User: The target is a bacterial universal stress protein.

Target sequence: MVTVGRFERILLPVDFSSDCDVVAHHAAWFATTAGGTVHLVHVIVNPLDDLYQTHALPPLQVVDAAEAKAFSLLRAVAERCLPATVTRVLHVRHGDAYEKIRAVVQEIEPDLIVLSTHGRGGIAHLLIGSVAEKIVRHTPCPVFIVPRQR

Starting minibinder: SESNEIVVRFRPSEEGERIFLRGELIYDYLKNLKGLSEEEREAIKNRVREILKALAPNIKNVEEVIKELEEKVKKDSPKEFFELIRKVIEEDRQ

In silico complex, binder last:
């Protein structure tokens, strides 16, 4: 099959690791080339995990603060890494990272996903992380993988 | 195999994403009621009330809205669920 990526809808999963800006700069480069949109997505921990372990939901104020922080951090990444001419859309979700990223893939139908090989905490993993591995195996679109910076 | 219905997106704005995020929380909470203790179910229901009242401060019958949302979750109908959330918010703003 001979299909050329158009880079009109670029999905950028963000976990605020040390590599996150480098990955975002690559997404910006693809979007600038095509006049495309960068969709930044961050997935916050699932509040139900606390319920199963502690029999209590986290206070709503804690959930609200985590959501506000996620949007603020995504906005900051976009401001630092994307030229003003690049359209950006911010997505925040709660739950399992792979499952929620897959849901966003179904919603926006990206023609490119830009990932780092290292996601979890951003430290010292030279192998592909479990979330990135699942995305590469199951996504219907090209995936651009940015190696860890040295 | 699975339903292939595309999930309807809210408008691309920070407000729209926050509304979707709150709706997604409610959906996940209501989807996981089965298998929980009565105390846990009550905690979830109280949280759903809190979120709905934050989205729609003038909501008139929150219990009826919760029952309708539960029905959409039982049907595994995210599209209808989020349309109901949007309708509740819009009616509250009138």
């Amino acid at each position: 099959m001979v299909t050329v990526g158009r880079f009109e809808r670029i999905l950028l999963p963000v976990d605020f690791s040390s590599d996150c800006d480098v990955v975002a700069h690559h997404a910006a480069w693809f979007a600038t080339t095509a006049g495309g949109t960068v969709h930044l997505v961050h997935v916050i921990v699932n509040p139900l995990d606390d319920l199963y372990q502690t029999h209590a939901l986290p206070p709503l104020q804690v959930v609200d603060a985590a959501e506000a922080k996620a949007f603020s951090l995504l906005r900051a990444v976009a401001e630092r890494c994307l030229p003003a001419t690049v359209t950006r859309v911010l997505h925040v979700r709660h739950g399992d990272a792979y499952e929620k990223i897959r849901a966003v893939v179904q919603e926006i139908e990206p023609d490119l996903i830009v990932l780092s090989t290292h996601g979890r905490g951003g430290i010292a993993h030279l192998l592909i992380g479990s979330v990135a591995e699942k995305i590469v195996r199951h996504t219907p679109c090209p995936v651009f993988i940015v190696p860890r910076q040295r | 195999s699975e339903s292939n219905e595309i999930v309807v997106r809210f408008r691309p704005s920070e407000e729209g994403e926050r509304i979707f995020l709150r709706g997604e929380l409610i959906y996940d909470y209501l989807k996981n009621l089965k298998g929980l203790s009565e105390e846990e179910r009550e905690a979830i229901k109280n949280r759903v009330r809190e979120i709905l009242k934050a989205l729609a401060p003038n909501i008139k019958n929150v219990e009826e809205v919760i029952k309708e949302l539960e029905e959409k979750v039982k049907k595994d109908s995210p599209k209808e669920f989020f349309e109901l959330i949007r309708k509740v918010i819009e009616e509250d703003r009138q």

All structures and outcomes here are computed predictions, not measurements.

What does p.Glu17Gln do in the binder?

Model: It is predicted to be helpful. The starting binder has no reliable placement, whereas Gln17, in helix 2, grazes target Phe71 and Leu90. Removing a charge probably suits this nonpolar patch. This design becomes the parent sequence.

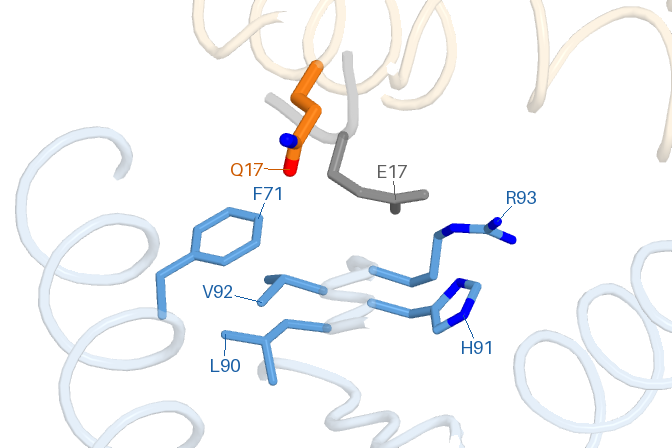
Binder p.Glu17Gln near target Phe71 and Leu90, with the old side chain gray, the new orange and target residues blue. Each close-up shows one of several predicted models, with close polar atoms joined by dashes; the discussion ignores those that don't recur across predictions.

User: What about p.Asn4Arg/p.Leu21Thr?

Model: The modelled interface improves greatly, and both replacements are kept. In helix 2, Leu21 lay against target Glu67 and Phe71; the smaller, polar Thr21 meets Glu67 and Val92 and hydrogen-bonds to the Val92 backbone. Binder Glu14 gains target Phe71 and a salt bridge to Arg75, while binder Gln17 reaches target Val89. Position 4, in helix 1, stays peripheral. Helix 2 may sit better, though neither replacement is isolated.

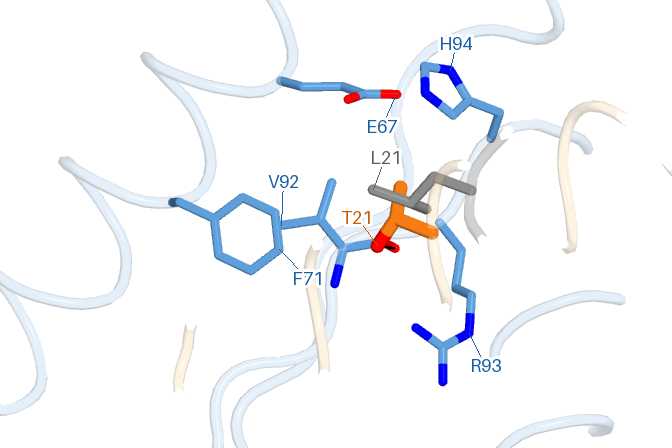
Binder p.Leu21Thr beside target Glu67, Phe71 and Val92.

User: And p.Arg22Lys/p.Asn32Ala?

Model: This design is predicted to bind better and becomes the parent sequence. Both helix 2 positions keep their partners: Lys22 forms salt bridges with target Asp64 and Glu67, and Ala32 rests on target Leu48. Binder Arg4 now approaches the like-charged target Arg9. These contacts do not explain the gain.

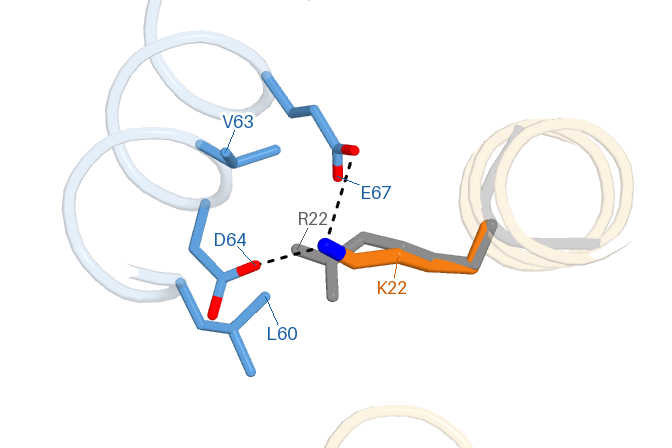
Binder p.Arg22Lys with target Asp64 and Glu67.

User: How does p.Ala43Ile fare?

Model: It is predicted to be harmless, but offers no gain and is not kept. In helix 3, Ala43 only skims target Leu57, while the larger isoleucine nestles against Leu51 and Leu57. Extra hydrophobic contact here apparently adds little.

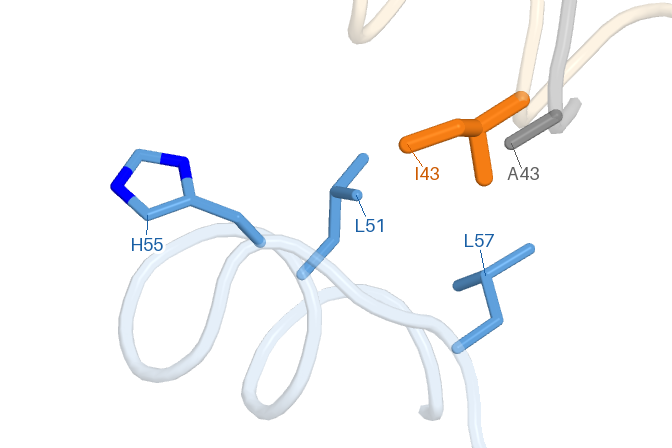
Binder p.Ala43Ile near target Leu51 and Leu57.

User: What happens with p.Arg11Leu/p.Pro78Lys?

Model: The modelled interface holds level, so the parent sequence stays. Neither original residue has a lasting target contact. Loop residue Leu11 now meets target Val89 and His91, and Lys78, in helix 5, brushes target Glu107. Binder Gln17 loses its hydrogen bond to target His91 and binder Glu14 leaves target Phe71, perhaps offsetting the additions.

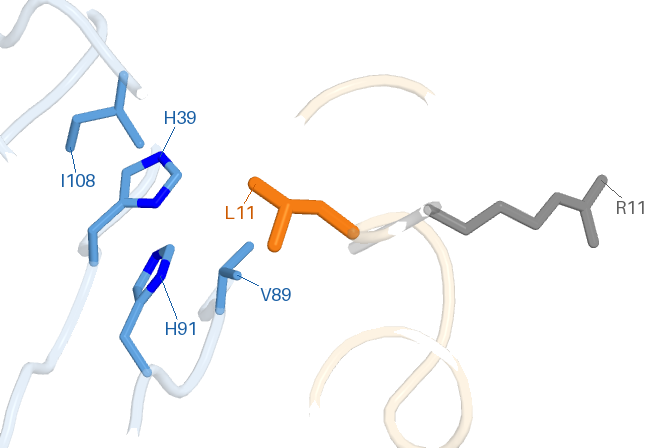
Binder p.Arg11Leu beside target Val89 and His91.

User: And p.Glu14Phe/p.Arg47Met?

Model: The pair is predicted to be harmful and is dropped. In helix 2, Phe14 trades target Phe71 and the Arg75 salt bridge for Leu90. In helix 3, Met47 keeps target Leu57 and Leu60 and adds Pro59, but lacks arginine's hydrogen bond to the Pro58 backbone. Either polar loss could matter.

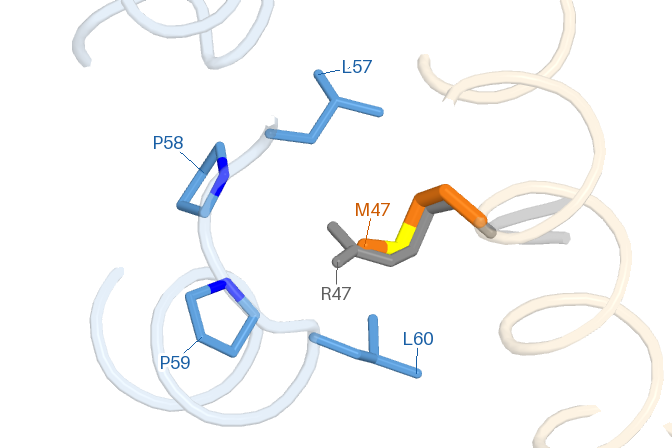
Binder p.Arg47Met along target Leu57 to Leu60.

User: What about combining p.Arg11Leu/p.Ala43Ile?

Model: Predicted binding is about the same, and neither is kept. Ile43 again lies against target Leu51 and Leu57, Leu11 only grazes the target around Val89, and binder Gln17 loses target Leu90. Added nonpolar surface again brings no evident benefit.

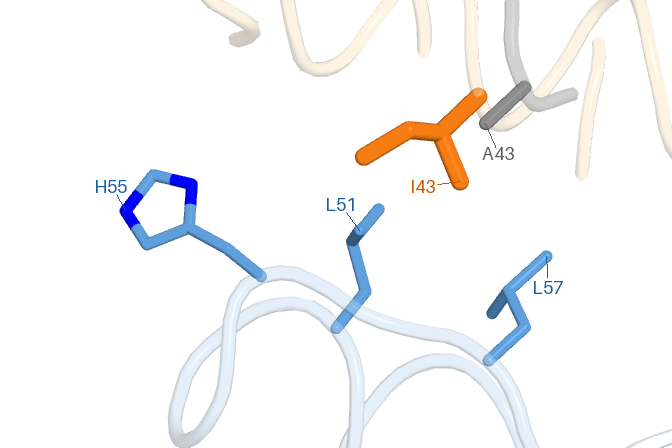
Binder p.Ala43Ile with target Leu51, His55 and Leu57.

User: And p.Pro78Lys alone?

Model: It is predicted to be harmless, leaving the parent sequence in place. Unlike proline, lysine reaches target Glu107, but probably too glancingly for the opposite charges to matter.

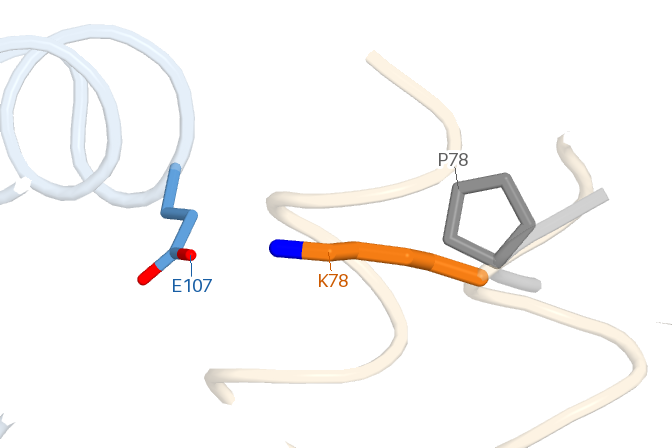
Binder p.Pro78Lys near target Glu107.

User: What does p.Arg4Leu/p.Leu25Asp do?

Model: The modelled interface deteriorates, so both are discarded. Leu4 removes the like-charge pairing with target Arg9 and retains a backbone hydrogen bond to target Glu107. In helix 2, Leu25 covered target Pro47 and His94; Asp25 hydrogen-bonds to His94 but leaves Pro47 and sits near the acidic Glu67. Binder Thr21, Lys22 and Tyr29 also lose packing. Repulsion at position 25 is a plausible cause, though not isolated.

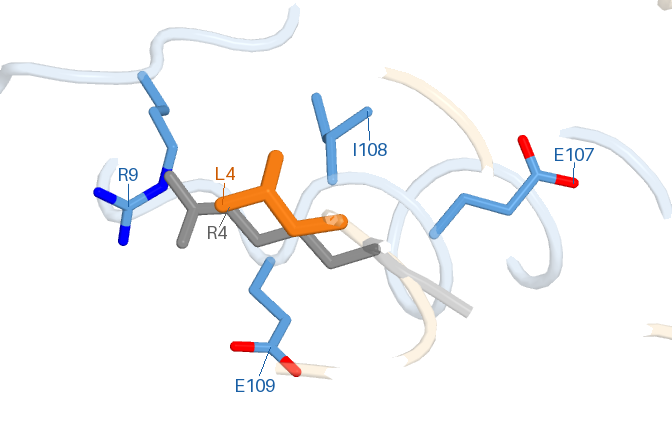
Binder p.Arg4Leu with target Arg9 and Glu107.

User: How about p.Ser3Thr/p.Glu50Thr?

Model: This design is predicted to bind about as well, and is not adopted. Thr3, in helix 1, keeps target Gln106 and Glu107, and Thr50, in helix 3, keeps target Leu60. Threonine seems an adequate stand-in at both.

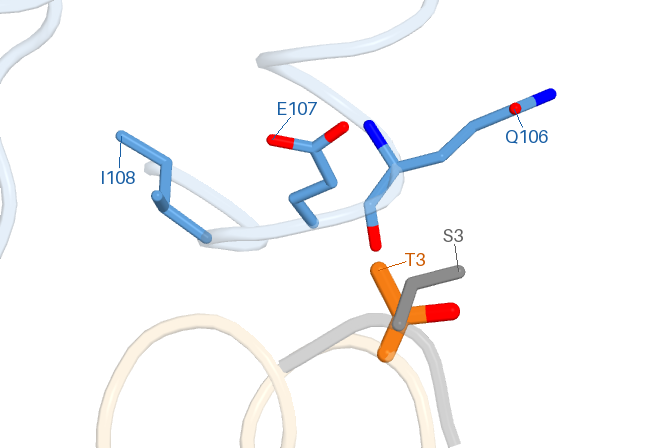
Binder p.Ser3Thr beside target Gln106 and Glu107.

User: And p.Ser3Lys/p.Leu36Thr?

Model: Together they are predicted to be harmless, and the parent sequence stands. Lys3 lets go of target Gln106 and Glu107, and loop residue Thr36 only skims target Tyr52, where leucine sat snugly. Those contacts look dispensable, although binder Arg4 moving away from target Arg9 might compensate.

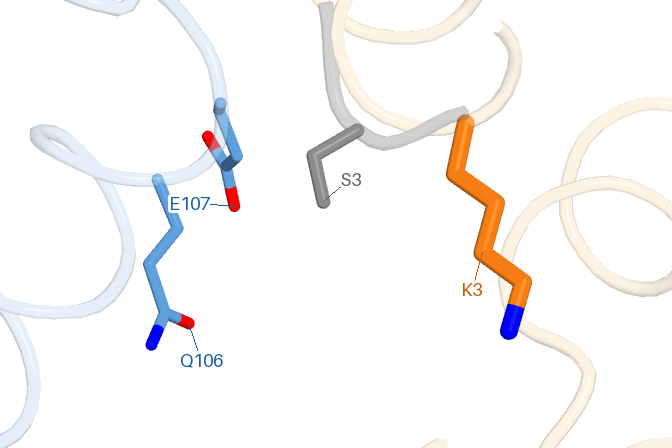
Binder p.Ser3Lys with target Gln106 and Glu107.

User: What comes of p.Val7Arg/p.Glu14Phe?

Model: The design is predicted to bind worse and is set aside. Arg7, in helix 1, leans on target Glu107 as valine did. Phe14 retains target Phe71 but cannot form a salt bridge with Arg75. Both Phe14 designs share that loss, suggesting the bridge matters, though each carries another replacement.

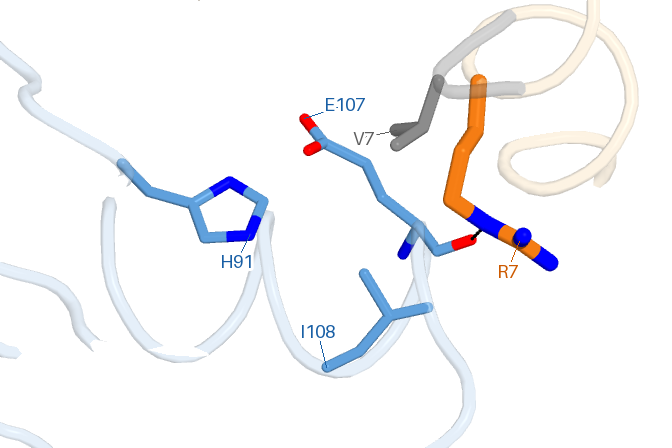
Binder p.Val7Arg near target His91, Glu107 and Ile108.

User: And p.Arg18His/p.Arg47Leu?

Model: The modelled interface deteriorates sharply, and neither is kept. His18, in helix 2, stays on target Phe71 without arginine's like charge beside Arg75. Leu47 keeps target Leu57 and Leu60, but its side chain cannot hydrogen-bond to the Pro58 backbone. Binder Glu14 and Gln17 also lose packing, so the damage may involve both helices.

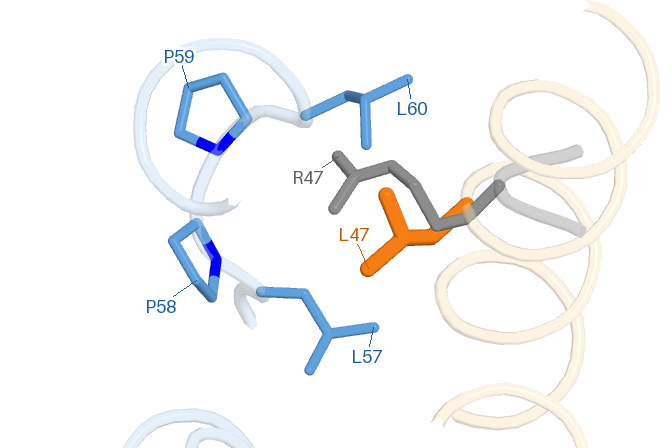
Binder p.Arg47Leu beside target Leu57, Pro58 and Leu60.

User: What about p.Gln17Asp/p.Arg47Lys?

Model: This pair is predicted to be very harmful and is dropped. Lys47 preserves the hydrogen bond to target Pro58 but loses Leu60. The shorter, charged Asp17 keeps target Phe71 while losing Val89, Leu90 and the His91 hydrogen bond. Binder Glu14 and Phe20 lose packing too. The earlier gain from replacing Glu17 suggests acids fit poorly here, but Lys47 may contribute.

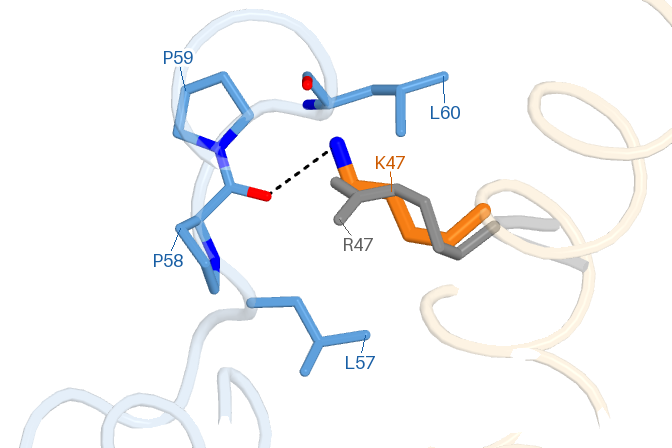
Binder p.Arg47Lys along target Leu57 to Leu60.

User: What happens with p.Ser3Leu/p.Pro12Lys?

Model: Predicted binding is essentially unchanged, and neither replacement is adopted. Leu3 stays against target Glu107 but gives up Gln106. In the loop, binder Pro12 rests on target Val89, whereas the flexible, charged Lys12 finds no lasting partner on the target. Both lost contacts seem to contribute little.

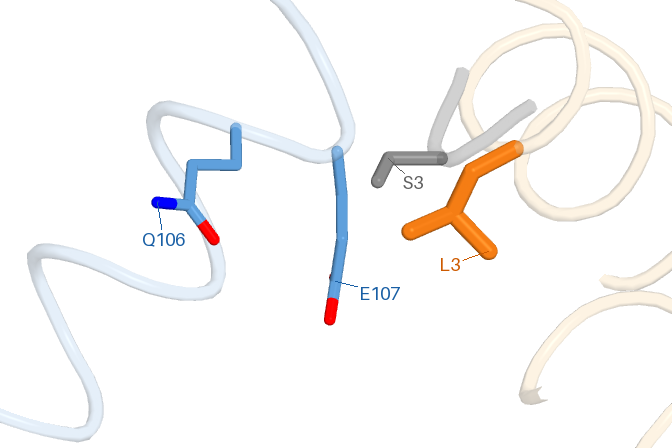
Binder p.Ser3Leu beside target Gln106 and Glu107.

User: How does p.Ser3Lys/p.Thr21Tyr fare?

Model: It is predicted to bind worse, so the parent sequence stays. Tyr21 spreads onto target Ile44, Arg93 and His94 but gives up the Val92 backbone hydrogen bond. New polar contacts form nearby, while binder Val7 and Phe20 leave target Glu107. Lys3, just brushing target Gln106, was tolerated earlier, so the bulky tyrosine is the likelier cause.

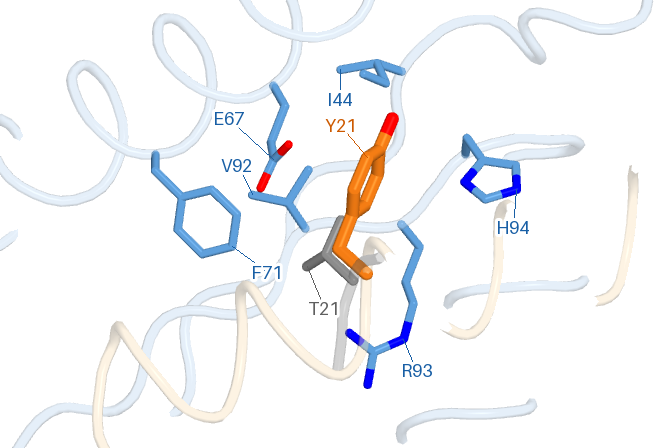
Binder p.Thr21Tyr near target Ile44, Glu67, Val92, Arg93 and His94.

User: And p.Arg18Val/p.Tyr29Ser?

Model: The modelled interface deteriorates, and both are discarded. Val18 still meets target Phe71. In helix 2, Tyr29 spanned target Pro47, Leu48 and Leu57, whereas serine scarcely reaches Leu48. Binder Ala32 also loses target Leu48, although binder Ile44 gains it. Losing the ring probably uncovers this hydrophobic patch, but Val18 may share responsibility.

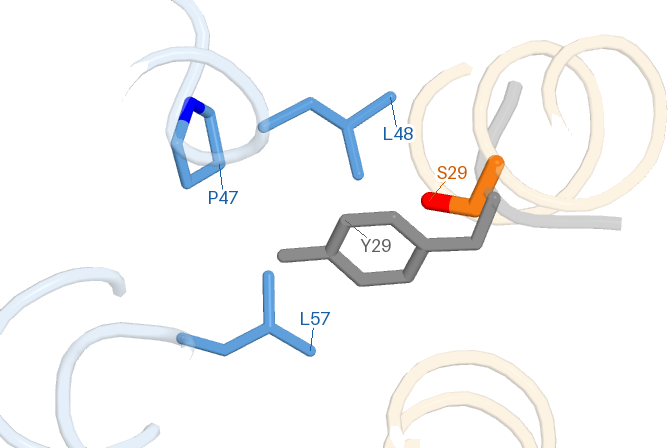
Binder p.Tyr29Ser near target Pro47, Leu48 and Leu57.

User: Which design is best overall?

Model: The one carrying p.Asn4Arg/p.Glu17Gln/p.Leu21Thr/p.Arg22Lys/p.Asn32Ala. It is predicted to bind far better than the start, with a confidently modelled interface.

Its sequence: SESREIVVRFRPSEEGQRIFTKGELIYDYLKALKGLSEEEREAIKNRVREILKALAPNIKNVEEVIKELEEKVKKDSPKEFFELIRKVIEEDRQ

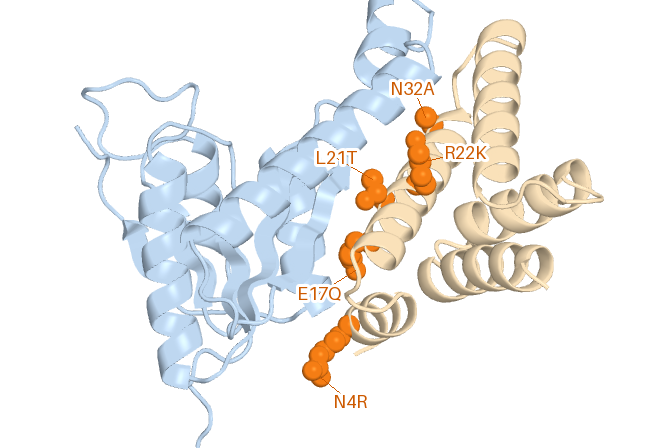
The whole complex, with the target pale blue, the binder pale orange and replaced side chains as orange spheres.

User: What does this target want from a binder?

Model: The predictions favor an interface carried by binder helices 2 and 3. Against the target's strands, they favor neutral Gln17 and small Thr21, both able to hydrogen-bond. Charges are matched around them: binder Glu14 with target Arg75, binder Lys22 with target Asp64 and Glu67, and binder Glu24 and Asp28 with target Lys100. Hydrophobic Leu25 and aromatic Tyr29 cover the target's Pro47 region, and binder Arg47 combines packing with a hydrogen bond to the target backbone.

They disfavor acids at binder positions 17 and 25, aromatic rings at 14 and 21, a small residue at 29 and replacing Arg47, although most of that evidence comes from paired replacements. Extra contact at positions 11, 43 and 78 brings no predicted gain.